Engineer: A phenylalanine on a loop stands out at this site on the target, an HK97 gp10 family phage protein from the Terrabacteria group. The starting design is a 66-residue minibinder.

Target: MATIRFKRGDDYILKLERVGSEADETTRRALYEGAKVVADAVKNNIRNLPLCDAEKYILRDLEESFGITPMRSDRGGWEVKLGFDGYGSRKTKKYPRGLPNQLAARAIESGTSFRPKHPFVRTAVNAARGPCREAMKRQIDEDIEKIMK

Starting binder: MKIYRVEIEGDEYRVEVPDDLKDSKSVKIWKNGKELDPEEKLIAQFLLYEILADSDNKSKIEEIEK

Backbone model:
Amino acid sequence: MATIRFKRGDDYILKLERVGSEADETTRRALYEGAKVVADAVKNNIRNLPLCDAEKYILRDLEESFGITPMRSDRGGWEVKLGFDGYGSRKTKKYPRGLPNQLAARAIESGTSFRPKHPFVRTAVNAARGPCREAMKRQIDEDIEKIMK
Amino acid sequence: MKIYRVEIEGDEYRVEVPDDLKDSKSVKIWKNGKELDPEEKLIAQFLLYEILADSDNKSKIEEIEK
């Protein structure tokens, strides 16, 4: 069984349970194919965010920082996290390492007293649930077909 | 229109937010009496958000009206 759920904070967790005696490699490969579908959906929404010209450099920073963590074994399967990490490209006196990408993403996603709300992650993840499951199933079917030959 | 005053580490920020906040470009910010250009304004917006995200700091915003 595959599930996508929002964990507290800024991360999404994608899990895929091992089915029967399938090799761990098959499960991990399918999970990663599904995770790529979700990541691509999020990155597409980033490119289409309605930010003004002075803010557009943030779009590249967010797209480059959105990623898939290394896989971890979990009871009965495997999981990855999807989310933003690191710091933006422009350093300032107040942000000498760059603007934290999670801070920027959260502010855009939820809005603030000073910024309108544009939920770009939640909408992408919701839209990608079906395609994600389809991609994982396709990879599993492909791998099983190779084994059965 | 809402007008906010916030002091951060000795710097005074004034923020003017239109009642119909449709994009961030319409927000104006002054630092110590000088209106910020678009790039400076962007950084100030995230700084203010970061500081005010802590519930203990929310009381540091002074809303004023004109």

How do they meet?

Analyst: Every structure and binding effect here is computed, and none is measured. That phenylalanine is the target's F114, surrounded by the binder's Y4, V15, V17, L21, L48 and L52. The binder's helix also lies against the target's helical residues I58, L103, A104 and A107, and reaches a target loop bearing R90, K94 and Y95.

Engineer: Take L21->N with F46->L. The binder's L21 rests on target F114, R115 and P116, and its F46 on I58, L99, A104, A107 and R115.

Analyst: The pair is expected to reduce affinity, and the variant has no reliable placement. Both mutations remove nonpolar surface, so either could be responsible.

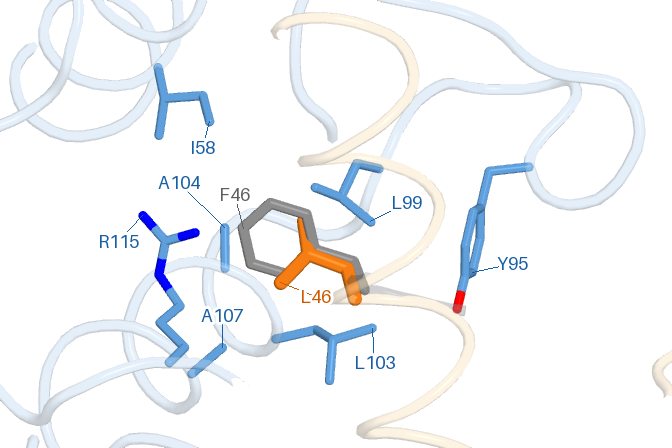
F46->L near target I58, L99, A104 and A107, with the old side chain gray, the new one orange and target residues blue. The close-ups each come from a single predicted structure, whose polar contacts are dashed; only those that persist from model to model count as bonds in the text.

Engineer: What about Y4->W and E50->R? Y4 lies against target F114, while E50 hydrogen-bonds to target Y95 and touches L103.

Analyst: Predicted affinity falls, with no trustworthy pose. Tryptophan may crowd F114, or arginine may be unwelcome on a target face already rich in positive charge.

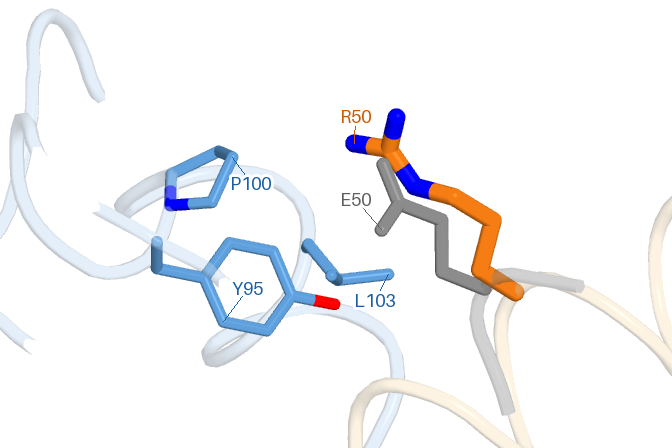
E50->R beside target Y95, P100 and L103.

Engineer: Suppose that glutamate shortens instead, E50->D, along with K2->R at a position without steady target contact.

Analyst: Affinity is expected to stay about the same, so the starting design remains the current lead. R2 is equally uninvolved, and D50 keeps the contacts with target Y95 and L103. The shorter acid apparently still reaches.

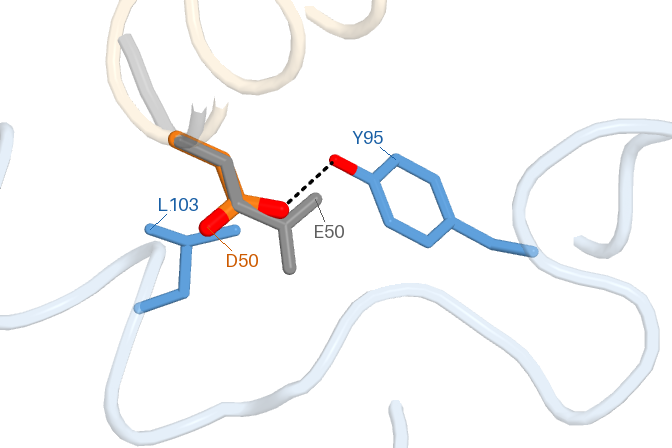
E50->D with target Y95 and L103.

Engineer: How do Q45->I and L48->V fare? Q45 hydrogen-bonds to target R115, and L48 leans on target F114.

Analyst: They are expected to reduce affinity, and the binder's position becomes uncertain. Isoleucine's side chain cannot hydrogen-bond and valine has less reach than leucine, so both are plausible causes.

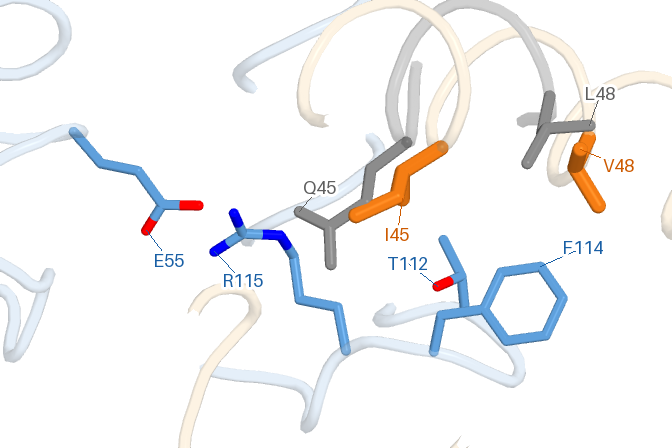
Q45->I and L48->V near target F114 and R115.

Engineer: Consider D23->S and E39->D. D23 only grazes target P116, and E39 forms a salt bridge with target R90.

Analyst: Little changes in predicted affinity, and neither is kept. S23 still grazes P116, D39 preserves the salt bridge, and the binder's S24 now meets target R115. The flexible arginine at target position 90 can probably accommodate either acid.

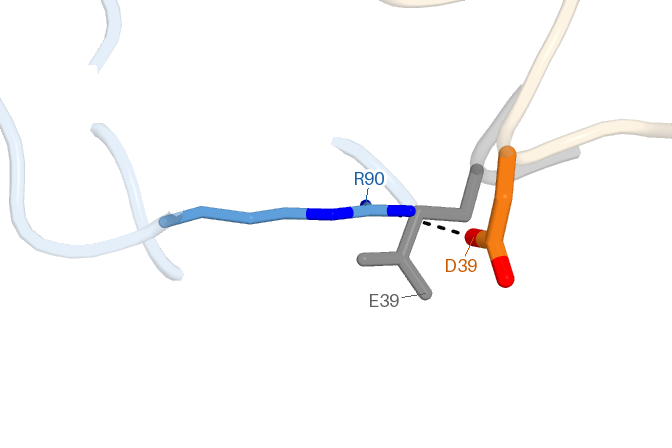
E39->D facing target R90.

Engineer: And E39->R with E50->K, replacing the acids that pair with target R90 and Y95?

Analyst: That is expected to reduce affinity, and no convincing complex emerges. Repulsion is a reasonable inference, since both mutations bring positive charge toward the target loop carrying R90 and K94.

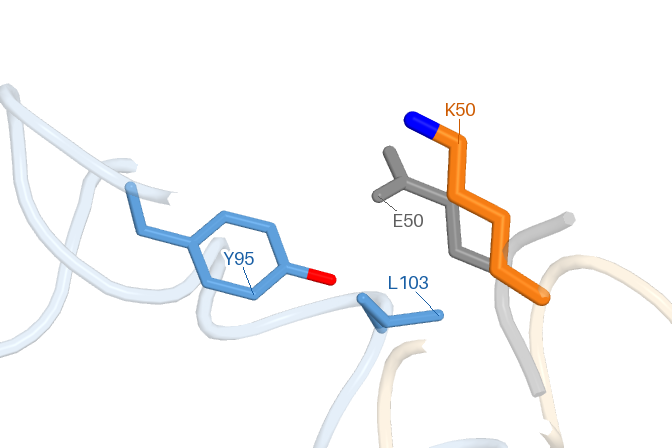
E50->K near target Y95 and L103, with the variant overlaid on the earlier design's pose.

Engineer: What happens with P38->F and L42->K? P38 brushes target A54, and L42 sits against target E55, Y57 and I58.

Analyst: The prediction is weaker binding, without a dependable pose. Lysine might seem a match for E55, but partly burying its charge against Y57 and I58 could be costly. The bulky F38 may also contribute.

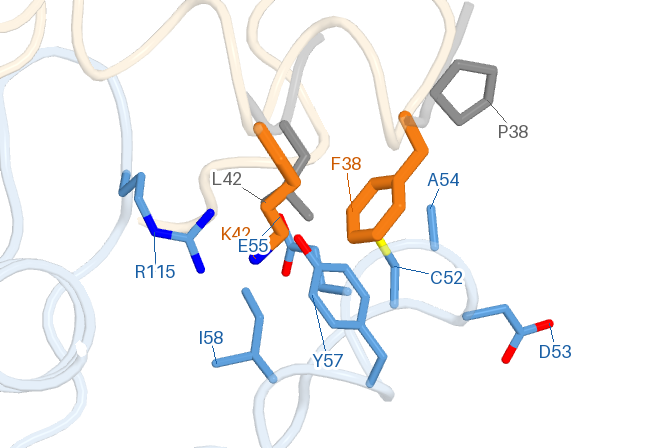
L42->K and P38->F near target A54, E55, Y57 and I58, with the variant overlaid on the earlier design's pose.

Engineer: Now D23->S, at the edge of target P116, comes with L47->Y. L47 lies along target K94 and Y95, with a backbone hydrogen bond to Y95.

Analyst: This is expected to enhance affinity greatly, and the variant becomes the current lead. Y47 keeps the leucine's partners and the hydrogen bond, while S23 skims target C52 and P116. The binder's I43 now reaches target K94 and its S24 meets R115, although its K31 sits near the like-charged K94. An aromatic ring may cover the lysine's hydrocarbon chain and Y95 more fully. D23->S made little difference in its earlier pairing, which points toward the tyrosine without isolating it.

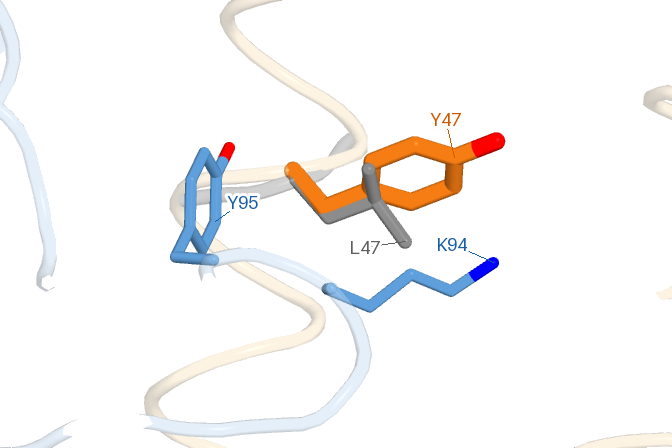
L47->Y alongside target K94 and Y95.

Engineer: From there, what of S24->I and E50->D? S24 hydrogen-bonds to target E55 and touches R115, and E50 still engages Y95 and L103.

Analyst: Expected affinity hardly moves, so the current lead stands. I24 rests on E55 without a hydrogen bond, and both D50 and Y47 lose their hydrogen bonds to target Y95. The contacts don't explain why these losses cost so little.

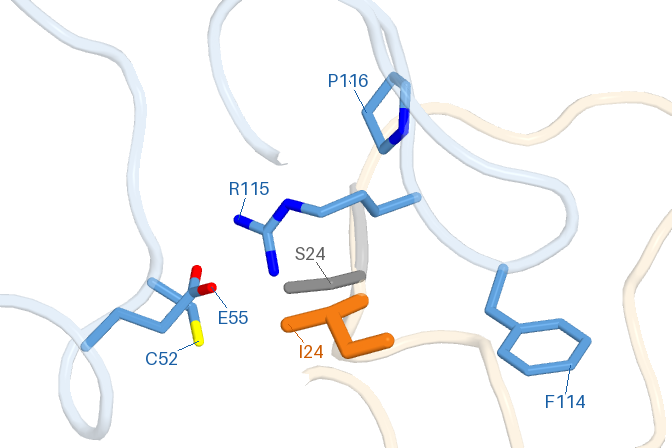
S24->I near target E55, R115 and P116.

Engineer: Take S23->M and Y47->N. S23 skims target C52 and P116, and Y47 covers target K94 and Y95.

Analyst: A large drop in affinity is predicted, and the binder has no clear placement. Small, polar asparagine probably cannot cover the surface that leucine or tyrosine does, though M23 may share the blame.

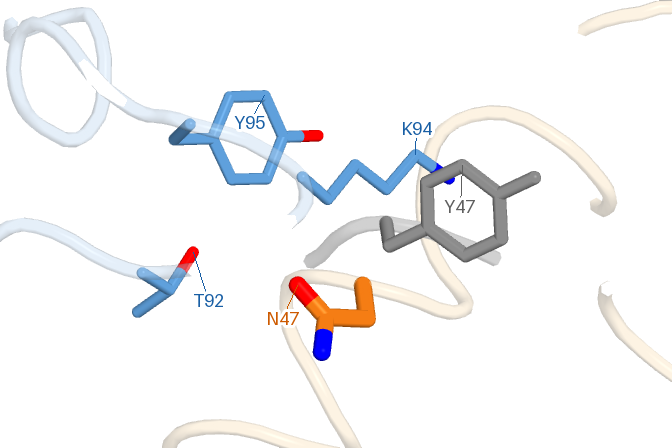
Y47->N near target T92, K94 and Y95.

Engineer: How about D11->E with L21->N? In the current lead, D11 only just reaches target K94, while L21 contacts F114, R115 and P116.

Analyst: Together they are expected to reduce affinity. E11 makes a salt bridge with K94, and N21 hydrogen-bonds to the backbone of F114, but the leucine's packing is gone. Exposed polar contacts compete with water, so they may not repay lost nonpolar burial.

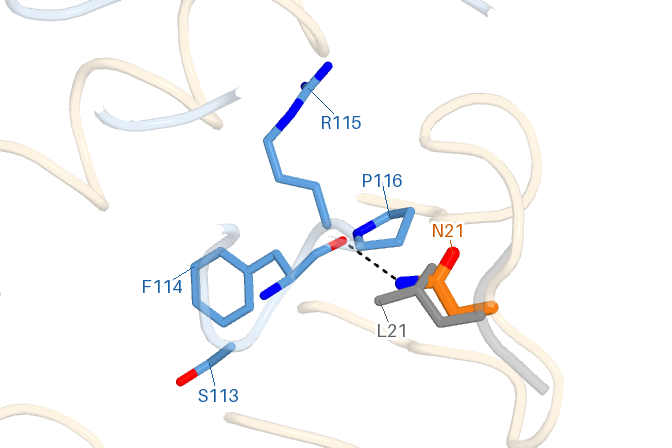
L21->N beside target F114, R115 and P116.

Engineer: And Y4->R with P38->Y? Y4 adjoins target F114, and P38 brushes target A54.

Analyst: Predicted affinity goes down. Y38 settles against A54, but R4 merely grazes target S113. The binder's V17 and I61 also lose touch with F114, though Q45 gains it. The nonpolar pocket around that ring seems to loosen.

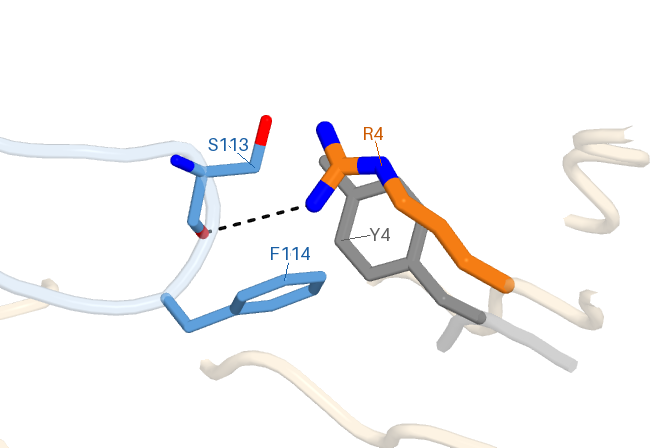
Y4->R near target S113 and F114.

Engineer: What if L21->N, on the target's F114 to P116 stretch, is paired with V27->S? V27 has only a faint contact with F114.

Analyst: This variant is expected to reduce affinity sharply. N21 retains only P116, and S27 stays marginal to F114. Both put polar groups near a hydrophobic ring, a likely cost. Every variant with N21 fares worse, although each carries another mutation.

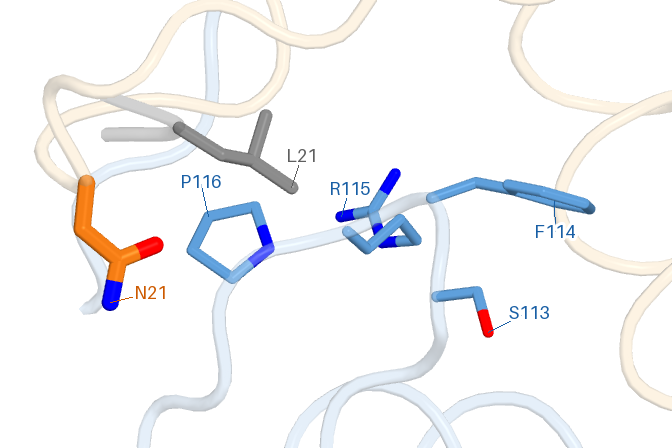
L21->N with target S113, F114, R115 and P116.

Engineer: Consider Q45->K and Y49->R. Q45 hydrogen-bonds to target R115 and the backbone of F114. Y49 lies across target L103, R106, A107 and T112.

Analyst: Much weaker binding is predicted, and the binder moves to a different part of the target. There K45 pairs with target D141 and touches I140 and I144, while R49 hydrogen-bonds to T26, touches I147 and sits near the like-charged R29. At the original site, the new positive charges would face R115 and R106, which may explain the move.

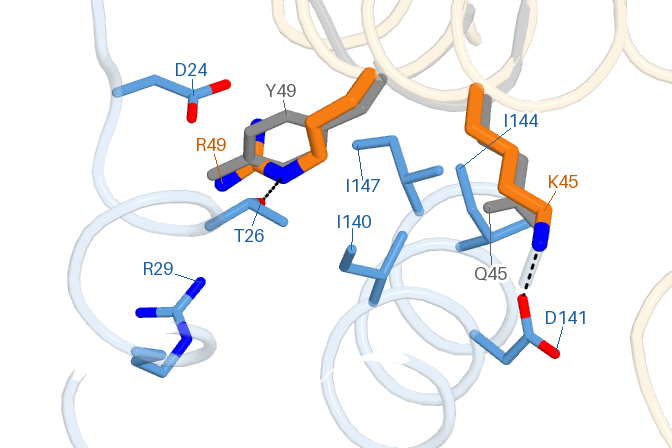
Y49->R and Q45->K with target T26, R29, I140, D141, I144 and I147, the old binder overlaid on the variant's pose.

Engineer: What do S24->N and F46->M do? S24 contacts target E55 and R115, and F46 nestles among target I58, L99, A104 and A107.

Analyst: They are expected to enhance affinity, making this variant the current lead. N24 keeps the E55 hydrogen bond and R115 contact, and extends to P116. M46 gives up I58 but adds R115 and a backbone hydrogen bond to Y95. The binder's V6 reaches target F114 as L21 leaves it, and D11 bridges to K94. Flexible methionine may let the helix seat better, though asparagine could contribute too.

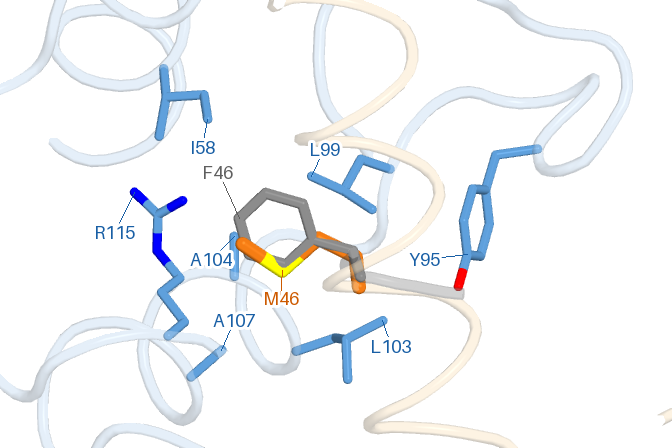
F46->M among target I58, Y95, L99, A104, A107 and R115.

Engineer: Suppose M46->F comes with E50->D. M46 touches target L99, A104, A107 and R115, E50 touches L103, and both hydrogen-bond to Y95.

Analyst: Expected affinity falls steeply. F46 adds target I58 and I108 but loses the Y95 hydrogen bond, while D50 keeps its contacts. The binder's Y47 also loses its bond to Y95, and I43 leaves target K94. The rigid ring may hold the helix away from that loop. E50->D is tolerated in earlier variants, but could matter in this combination.

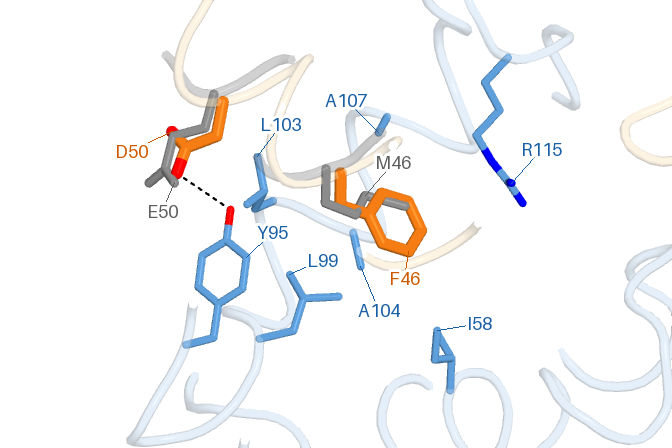
M46->F and E50->D near target I58, Y95, L103 and A107.

Engineer: And the same M46->F with K22->E, where K22 just brushes target P116?

Analyst: This pairing is expected to reduce affinity. E22 stays peripheral, near target P116 and H118, and F46 regains I58 but again lacks the Y95 bond. Contacts from the binder's D11, N24 and Y49 to target K94, R115 and R106, respectively, also lapse. Both reversions suggest that methionine fits better, though neither changes it alone.

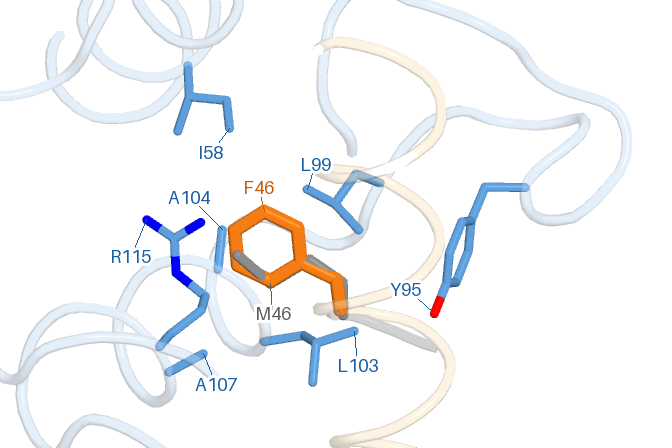
M46->F near target I58, L99, A104, A107 and R115.

Engineer: How about I43->M and Q45->L? I43 lies against target T92, K94 and Y95. Q45 rests on target R115 and hydrogen-bonds to it and to the F114 backbone.

Analyst: The pair is expected to reduce affinity substantially, leaving no credible pose. Isoleucine, lysine and leucine at position 45 all appear in poorer variants, and none can both donate and accept hydrogen bonds as the glutamine amide does. The effect of M43 can't be separated out.

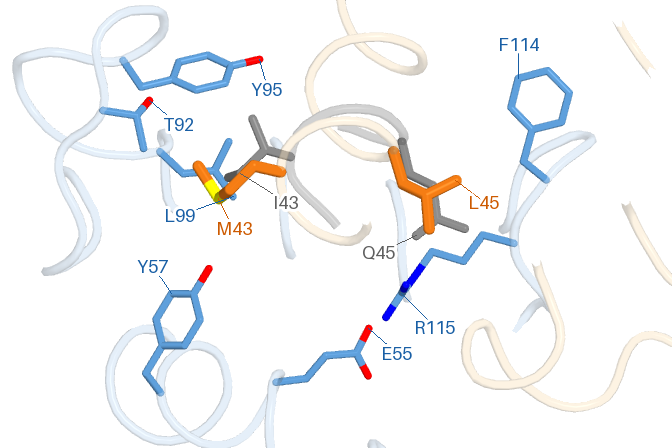
I43->M and Q45->L near target T92, Y95, F114 and R115.

Engineer: Take D11->N and L52->M. D11 forms a salt bridge with target K94, and L52 now only grazes target F114.

Analyst: Affinity is expected to be essentially unchanged, and the current lead stays. Neither new residue holds a steady target contact, which suggests this salt bridge contributes little.

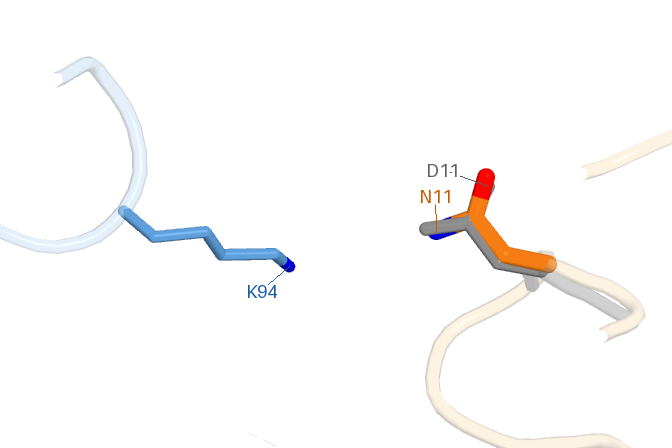
D11->N near target K94.

Engineer: Which design comes out best overall?

Analyst: The one carrying D23->S, S24->N, F46->M and L47->Y. Its modelled interface is confident, and its predicted affinity is far above that of the start.

Final binder: MKIYRVEIEGDEYRVEVPDDLKSNKSVKIWKNGKELDPEEKLIAQMYLYEILADSDNKSKIEEIEK

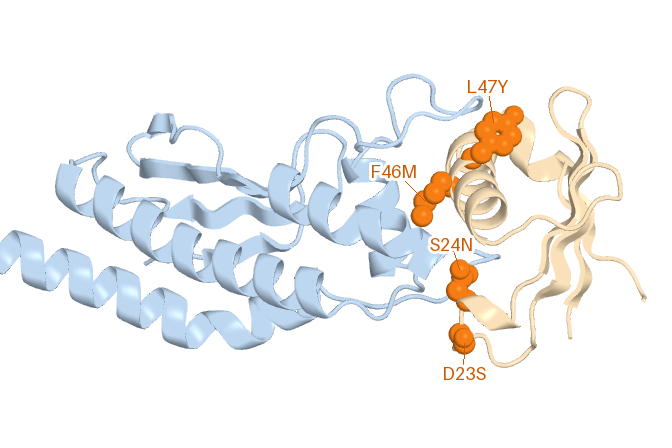
The final complex, with the target pale blue, the binder pale orange and side chains that differ from the start as orange spheres.

Engineer: So what does this target want from a binder?

Analyst: The predictions favor a nonpolar pocket for target F114, built from binder Y4, V6, V15, V17, V27, L48 and I61, with L21 covering the adjacent R115 and P116. Along the binder's helix, they favor hydrophobic L42 and I43, a hydrogen-bonding glutamine at 45, flexible methionine at 46 against target L99, A104 and A107, tyrosine at 47 along K94 and Y95, and tyrosine at 49 across L103 and R106. Acids suit binder positions 39 and 50, facing target R90 and Y95, and the best design has asparagine at 24, beside target E55.

They disfavor positive charge at binder positions 4, 39, 42, 45, 49 and 50, small polar residues at 21, 27 or 47, and a purely nonpolar side chain at 45. Because the mutations come in pairs, each of these preferences is an inference from the pattern across variants.